The target is a thioredoxin fold domain-containing protein from Sphingobium.

Target sequence: DPAKALVIGPVDAPTVFEFTDPDCPYCQALDRFWSAKAAEGKPVRRLIFFVSGIHPTAAAKAEHILCSADREAAFQAAYSGQTPPVLLQCAAGHDKVADDAELVAKVGVSGTPTLIADGKLISGFQQAELEAFLDRHAKPALTKAASDAQR

Starting minibinder sequence: MSKLKKRFEERLEELLERTEDPYEYIKENEESVSSLEKEIYVVVLGYNTKKFKKDVKKYGTEEDYEEFKPYFDYMFEMIEEMKKQ

The predicted pose of the binder on its target:
């Protein structure tokens, strides 16, 4: 049930789990990277979990995003430094931020960004690993066919 | 030496403060834990356990490794069981 994650990007694109902090410069850079790749025709489906224990304004920005009518637009604004001066609040957004913080603590995510792609944890904005992920999903059969041919 | 030991002790304390057994948590809450949460637990626990084992080998003594080996073995076994469902 993806109701426990904010979803950014097309539902039919390859999926990544993304633990992210709107005040983290590397998370902002990662968002720009994903946007650039989407413009190149390589979008991803991002399952977002907010990390709010590092920067003092992260929880408020995350709640604002979650309380917005257009959460994807609010996400993009926050990650490009364009959040409004008055941030939205709502019970559901507050609860989701708290749920994300509890998950982060329980599973031991300690830095941002942290991603899970193809079952592998990627610590930090590791551009080469993310490019490899995108390449694998652009050519889904080549490695499997080569392995089968060696039998 | 003392810098490496302090770093190891801080990481050990951090791991032990996450005292809840994630496998037991998932088993007790099986109907309420989403497949998404399970996938996250499995991947992150695997990463953290491998990192802790690496740290014990790098910064710990042979006696430290023998002390924690049953923990590593248990955690890897449980992670493999969680992958099977």
């Amino acid at each position: 049930d993806p109701a426990k994650a904010l979803v950014i990007g097309p539902v039919d694109a390859p999926t990544v789990f993304e633990f992210t902090d709107p005040d983290c410069p590397y998370c902002q850079a990662l968002d720009r990277f994903w946007s650039a790749k989407a413009a190149e025709g390589k979008p991803v489906r991002r399952l977002i979990f907010f990390v709010s224990g590092i920067h003092p304004t992260a929880a408020a920005k995350a709640e604002h995003i979650l309380c917005s009518a257009d959460r994807e637009a609010a996400f993009q604004a926050a990650y490009s430094g364009q959040t409004p001066p008055v941030l939205l609040q709502c019970a559901a957004g507050h609860d989701k931020v708290a749920d994300d913080a509890e998950l982060v603590a329980k599973v031991g995510v300690s830095g941002t960004p942290t991603l899970i792609a193809d079952g592998k944890l990627i610590s930090g904005f590791q551009q080469a690993e993310l490019e490899a992920f995108l390449d694998r999903h652009a050519k889904p059969a080549l490695t499997k066919a080569a392995s089968d041919a060696q039998r | 030496m003392s810098k490496l030991k302090k770093r190891f002790e801080e990481r050990l304390e951090e791991l032990l403060e996450r005292t809840e057994d994630p496998y037991e948590y998932i088993k007790e809450n099986e109907e309420s834990v989403s497949s998404l949460e399970k996938e996250i637990y499995v991947v992150v626990l695997g990463y953290n356990t491998k990192k802790f084992k690496k740290d014990v080998k790098k910064y710990g003594t042979e006696e430290d490794y023998e002390e924690f080996k049953p923990y590593f073995d248990y955690m890897f076994e449980m992670i493999e069981e969680m992958k099977k469902q």

Every structure and every effect on binding described here came from a computational prediction, and none was measured.

The first design made the mutation E37W in the starting binder, which served as the template, meaning the best design so far. E37, on the binder's second helix, had no steady contact with the target. The design ranked worse. The model could not place it on the target with confidence, and since the glutamate had no obvious contact to lose, the contacts did not explain the drop.

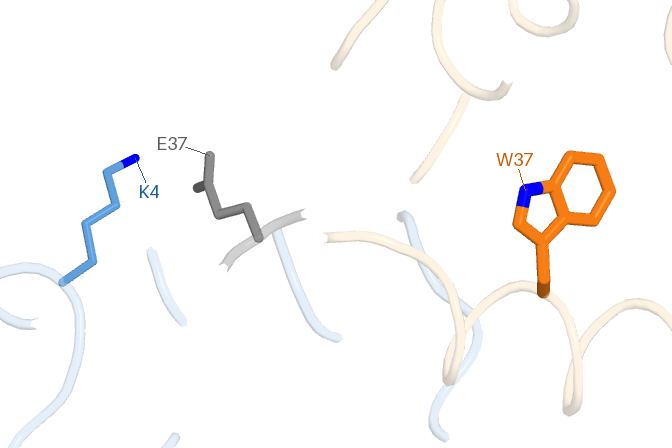
E37W is overlaid on the template's pose near target K4, with the old side chain in gray, the new one in orange and the target in blue. Each close-up shows one of several predicted models, with close polar atoms joined by dashes; some don't hold up in repeat predictions, and the text doesn't count them.

Next came Y47L, farther along the same helix, where the binder's tyrosine lay against L121 on a target strand. This mutation was predicted to weaken binding, and it left the binder's position uncertain. Leucine is hydrophobic and might seem a natural partner for another leucine, but that resemblance was evidently not enough.

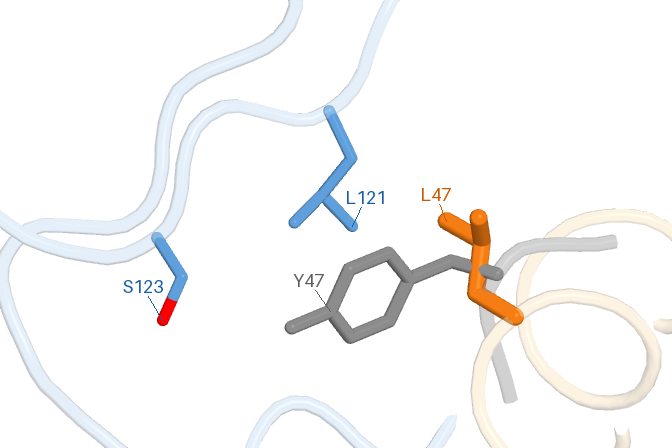
Y47L is overlaid on the template's pose beside target L121 and S123.

Y47S replaced the same tyrosine, the partner of target L121, with a small polar side chain. The design ranked about the same as the template, which stayed in place. There was no reliable pose here either. Serine removes more of the side chain than leucine does, so a simple loss of hydrophobic surface could not account for both results.

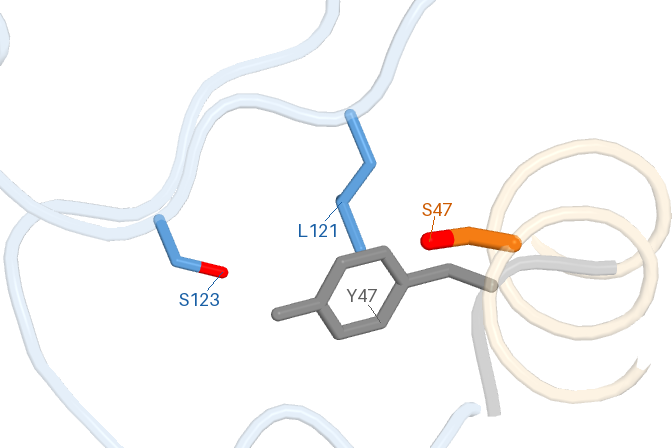
Y47S is shown with target L121 and S123.

The following design combined L36I/E63D. The binder's L36, on the second helix, rested on F17 and F49 in the target's strands, while E63, on the third helix, made no lasting contact. The calculation favored this pair, and it became the template. I36 now touched target P2 in place of the phenylalanines, and D63 stayed clear of the target. The branching of isoleucine close to its backbone may have suited a different fit near the target's N-terminus, but the two mutations were not tested apart, so neither could be given the credit.

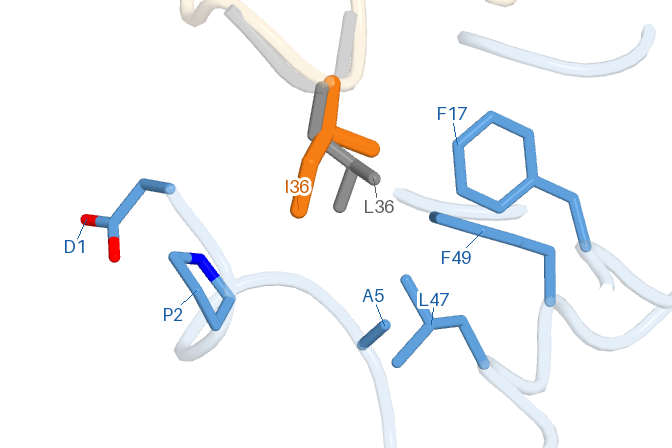
L36I is shown among target residues including P2, F17 and F49.

With L36I/E63D carried forward, R18N shortened and neutralized an arginine on the binder's first helix that had no consistent contact with the target. The mutation was predicted to diminish binding sharply. No dependable complex emerged, and the template's contacts offered no explanation. A residue can evidently matter to the prediction even when it is not seen touching the target.

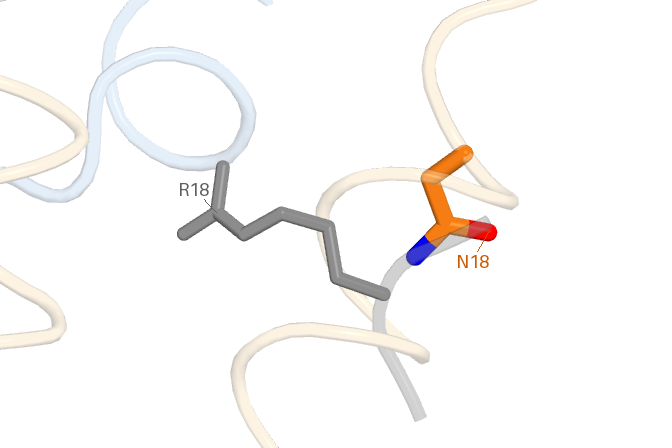
R18N is overlaid on the template's pose, with no target residue close enough to be drawn.

Then came Y25F/I40Q. In the template, the binder's Y25, on the first helix, leaned against target K106 and formed a hydrogen bond with it. The binder's I40 sat among target F17, F19, F49, V107 and I116, a hydrophobic patch where strands meet a helix. This design ranked far worse, and its placement was unresolved. Phenylalanine lacks the hydroxyl needed for that hydrogen bond, and glutamine brings an amide to a patch with little to satisfy it. Either change, or both, could have been responsible.

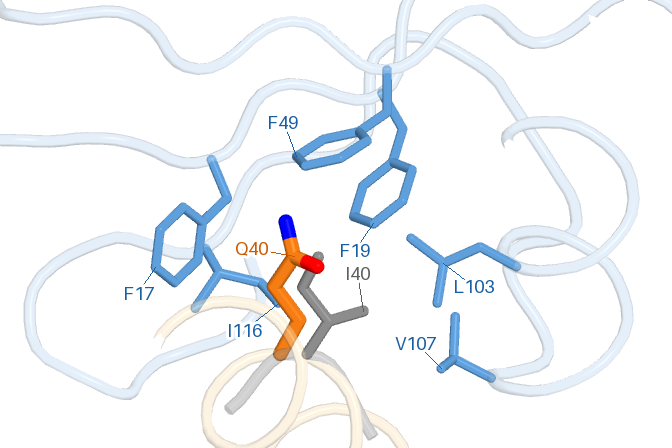
I40Q is shown with target F17, F19, F49, L103, V107 and I116.

V44F enlarged a binder residue one helical turn beyond I40, where valine nestled against target V107, V109 and L121. The calculation strongly disfavored it and could not settle on a binding mode. Both side chains are hydrophobic, so the likely problem was size or shape. A phenyl ring in a space fitted to valine could hold the whole helix away from the target.

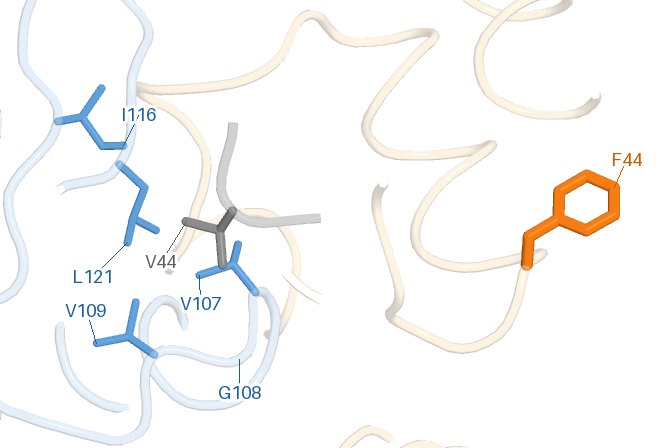
V44F is overlaid on the template's pose near target V107, V109 and L121.

Another design carried E37S/V43K/L45V, all on the binder's second helix. In the current template, E37 touched target L103, V43 lay against target I116, G119, K120 and L121, and L45 only grazed target V107. Together the mutations were predicted to weaken binding greatly. With no trustworthy pose to inspect, I would suspect V43K, which put a positive charge on a largely nonpolar surface next to the target's own K120. The other two mutations could also have contributed.

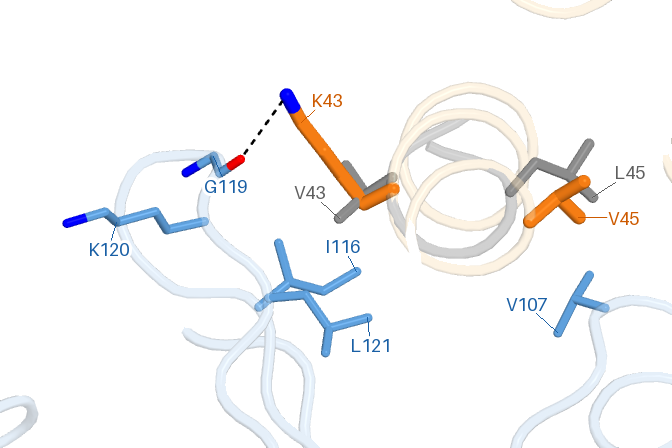
V43K and L45V are shown with target V107, I116, G119, K120 and L121.

E37D/I40V trimmed one carbon from each of two binder residues, the glutamate beside target L103 and the isoleucine in the patch around target F17, F19 and F49. The design ranked worse, and the model was unsure where it belonged. Both mutations kept the chemical character of the original, so the loss may have been a matter of reach. Valine, for example, might fill the patch less completely, although its effect was not separated from that of the aspartate.

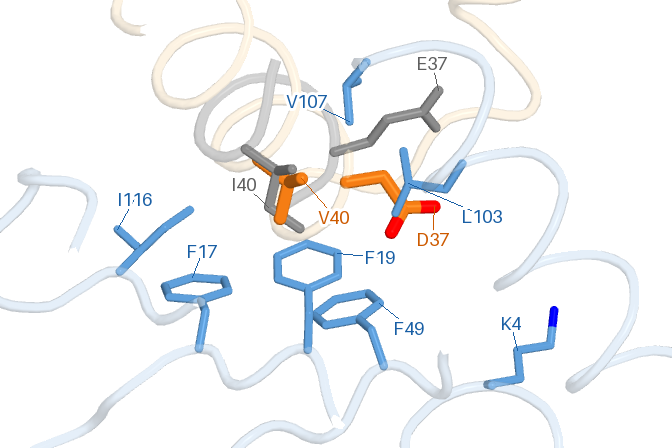
I40V and E37D are shown with target residues including F17, F19, F49 and L103.

V43E/Y47K introduced opposite charges on successive turns of the binder's second helix. V43 had covered target I116 and the stretch from G119 to L121, and Y47 had shared L121 with it. A large weakening of binding was predicted, with no well-defined complex. One might have expected glutamate to pair with target K120, but any such benefit did not rescue the design. Both charges had now been tried at position 43, always with other mutations, and the results were consistent with a need for a nonpolar side chain there.

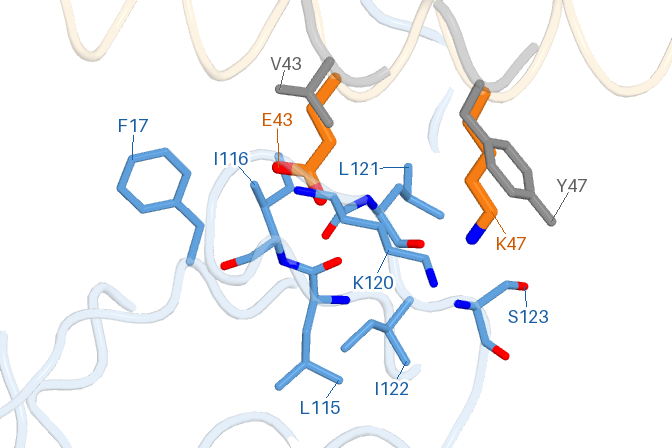
V43E and Y47K are overlaid on the template's pose near target I116, K120, L121 and S123.

The next combination was I40K/V44I/L45H. It altered the binder's isoleucine in the phenylalanine-rich patch, its valine against target V107, V109 and L121, and its leucine at the fringe of target V107. This was heavily disfavored by the calculation, and no convincing arrangement was found. Burying a lysine among hydrophobic residues is costly, which made I40K the most plausible cause. The design therefore said little about whether isoleucine alone would fit at position 44.

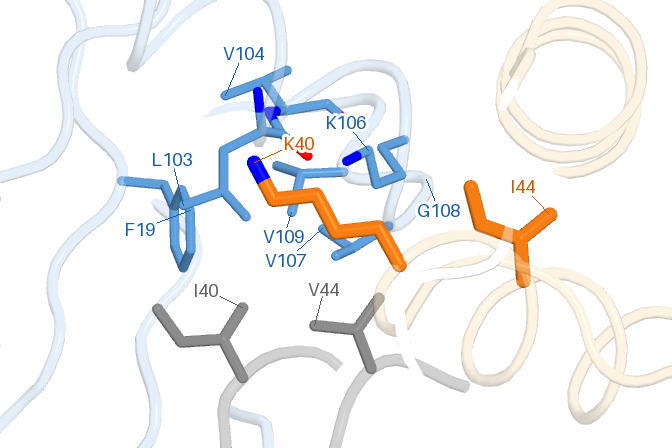
I40K and V44I are overlaid on the template's pose near target F19, L103, V107 and V109.

E37M returned to the binder's glutamate next to target L103 and offered a flexible, nonpolar side chain. It ranked far worse, again without a secure pose. Methionine beside leucine looks reasonable, so the contacts did not explain this. Tryptophan and methionine had each lost ground as single mutations, and serine and aspartate had done so in combinations. Glutamate's particular length and charge may have mattered, perhaps to the binder's own helix.

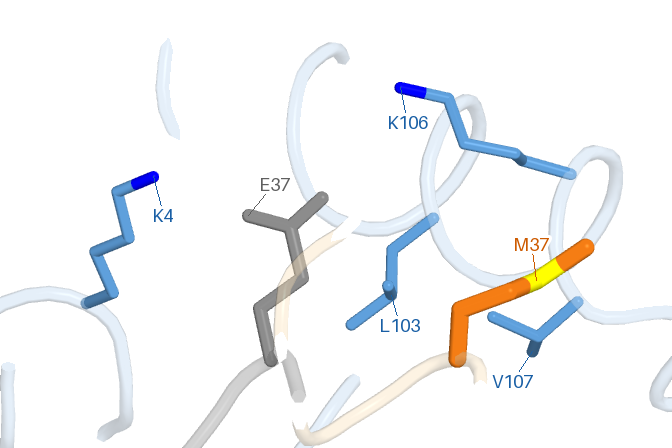
E37M is overlaid on the template's pose near target K4, L103, K106 and V107.

In E39M/N48M, two polar residues on the binder's second helix became methionine. E39 had lain against target F17, and N48 had formed a hydrogen bond to the backbone of G108 in a target loop. The pair was predicted to diminish binding, and the binder's location became doubtful. Methionine cannot replace the asparagine's hydrogen bond, which offered one possible reason. Whatever it might have gained beside F17 did not make up the difference.

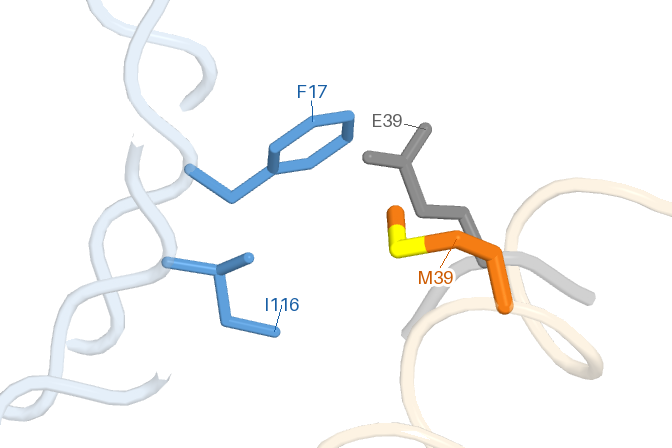
E39M is shown with target F17 and I116.

E39P changed only the binder's glutamate beside target F17. The calculation disfavored it and gave no clear docking position. Proline lacks the backbone amide hydrogen that a helix uses for hydrogen bonding, so it may have distorted the segment leading into I40. The loss of the glutamate itself, common to both designs that altered this position, was another possibility.

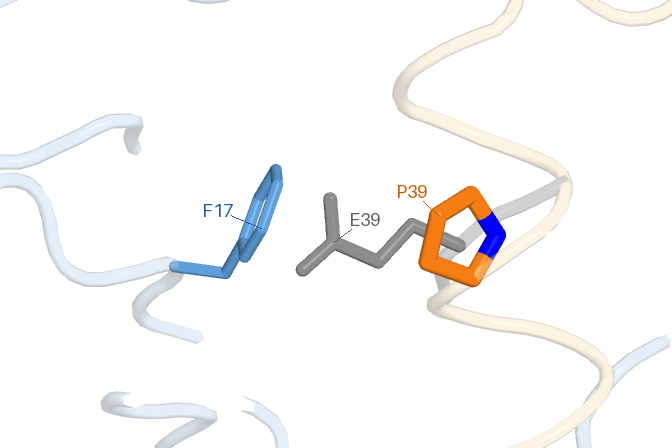
E39P is shown beside target F17.

I36E placed a charge where the template's isoleucine touched target P2. This mutation was predicted to strengthen binding, and the design became the new template. E36 rested against target F17, as the original leucine had, while the binder's Y41 lost its contact with target K106. Glutamate can lay its nonpolar stem against a ring and leave its carboxylate in water, which may have suited the edge of the hydrophobic patch. No salt bridge appeared that would account for the gain.

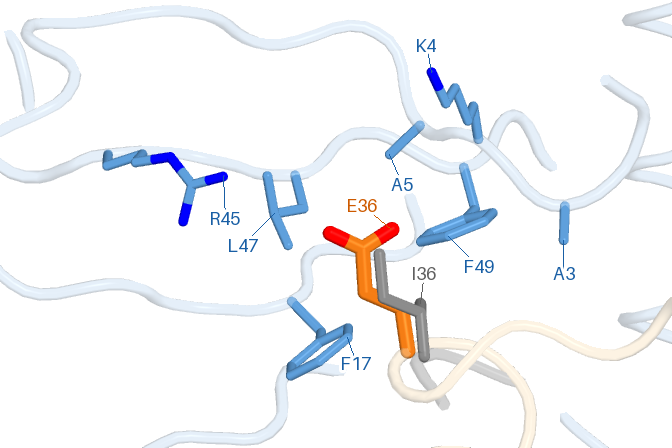
I36E is shown among target residues including K4, F17, R45 and F49.

On the template carrying E36 and D63 came P22A/Y47W/K54E. The binder's P22, on the first helix, and K54, on the second, had no steady target contacts, and Y47 still lay on target L121. This design ranked far better and took over as the template. W47 kept the contact with L121 and extended to target S123, while A22 and E54 remained off the interface. Elsewhere, the binder's R18 now lay against target K106 and V107 and formed a hydrogen bond to the backbone of A105, and the binder's V44 lost touch with target V109. The broad indole ring probably covered more of the strand, and removing the proline may have helped the first helix bring R18 into place. The three mutations arrived together, so their shares of the gain remained unknown.

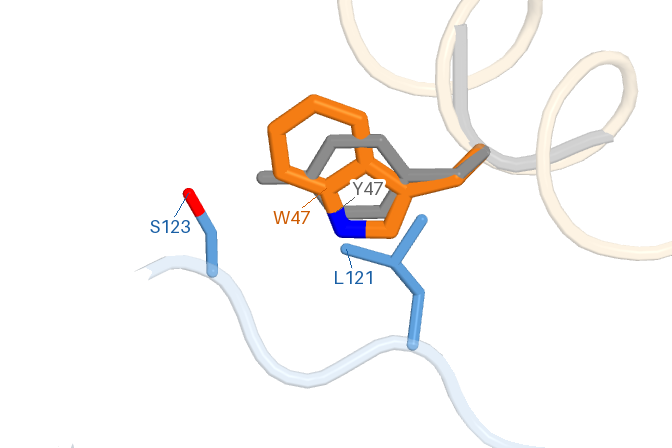
Y47W is shown with target L121 and S123.

That design was the best overall. Relative to the start it carried P22A/L36E/Y47W/K54E/E63D, ranked far better, and had a confidently predicted interface.

Final sequence: MSKLKKRFEERLEELLERTEDAYEYIKENEESVSSEEKEIYVVVLGWNTKKFKEDVKKYGTEDDYEEFKPYFDYMFEMIEEMKKQ

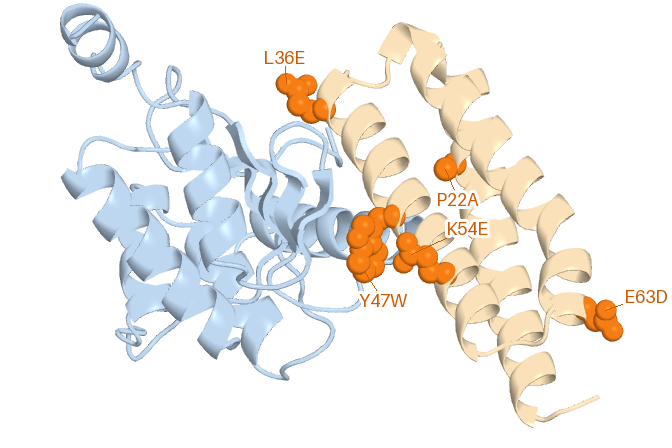
The whole final complex is shown with the target in pale blue, the binder in pale orange and the side chains that differ from the start as orange spheres.

So what did this target want from a binder? The predictions favored a helix presenting compact hydrophobic side chains. In the final complex, the binder's I40 filled the patch formed by target F17, F19, F49, L103 and V107. Its V43 covered target I116, G119 and L121, and its V44 bridged target V107 and L121. Around them, the binder's Y41 and L45 lay against the target helix carrying V107, and the best design had a large aromatic residue, W47, over target L121 and S123.

At the rim, the predictions favored polar residues. The binder's E36 and E39 rested on target F17, while R18 formed a hydrogen bond to the target backbone at A105, and N48 did so at V107 and G108. Glutamate at binder position 37 outranked every design that replaced it, even though it ended up near the like charge of target D1. The calculation disfavored a bulky ring at binder position 44, proline at 39, leucine at 47 and asparagine at 18. It also disfavored every design with a polar or charged residue at 40 or 43, or a shorter one at 40, although those mutations were only tested in combination with others.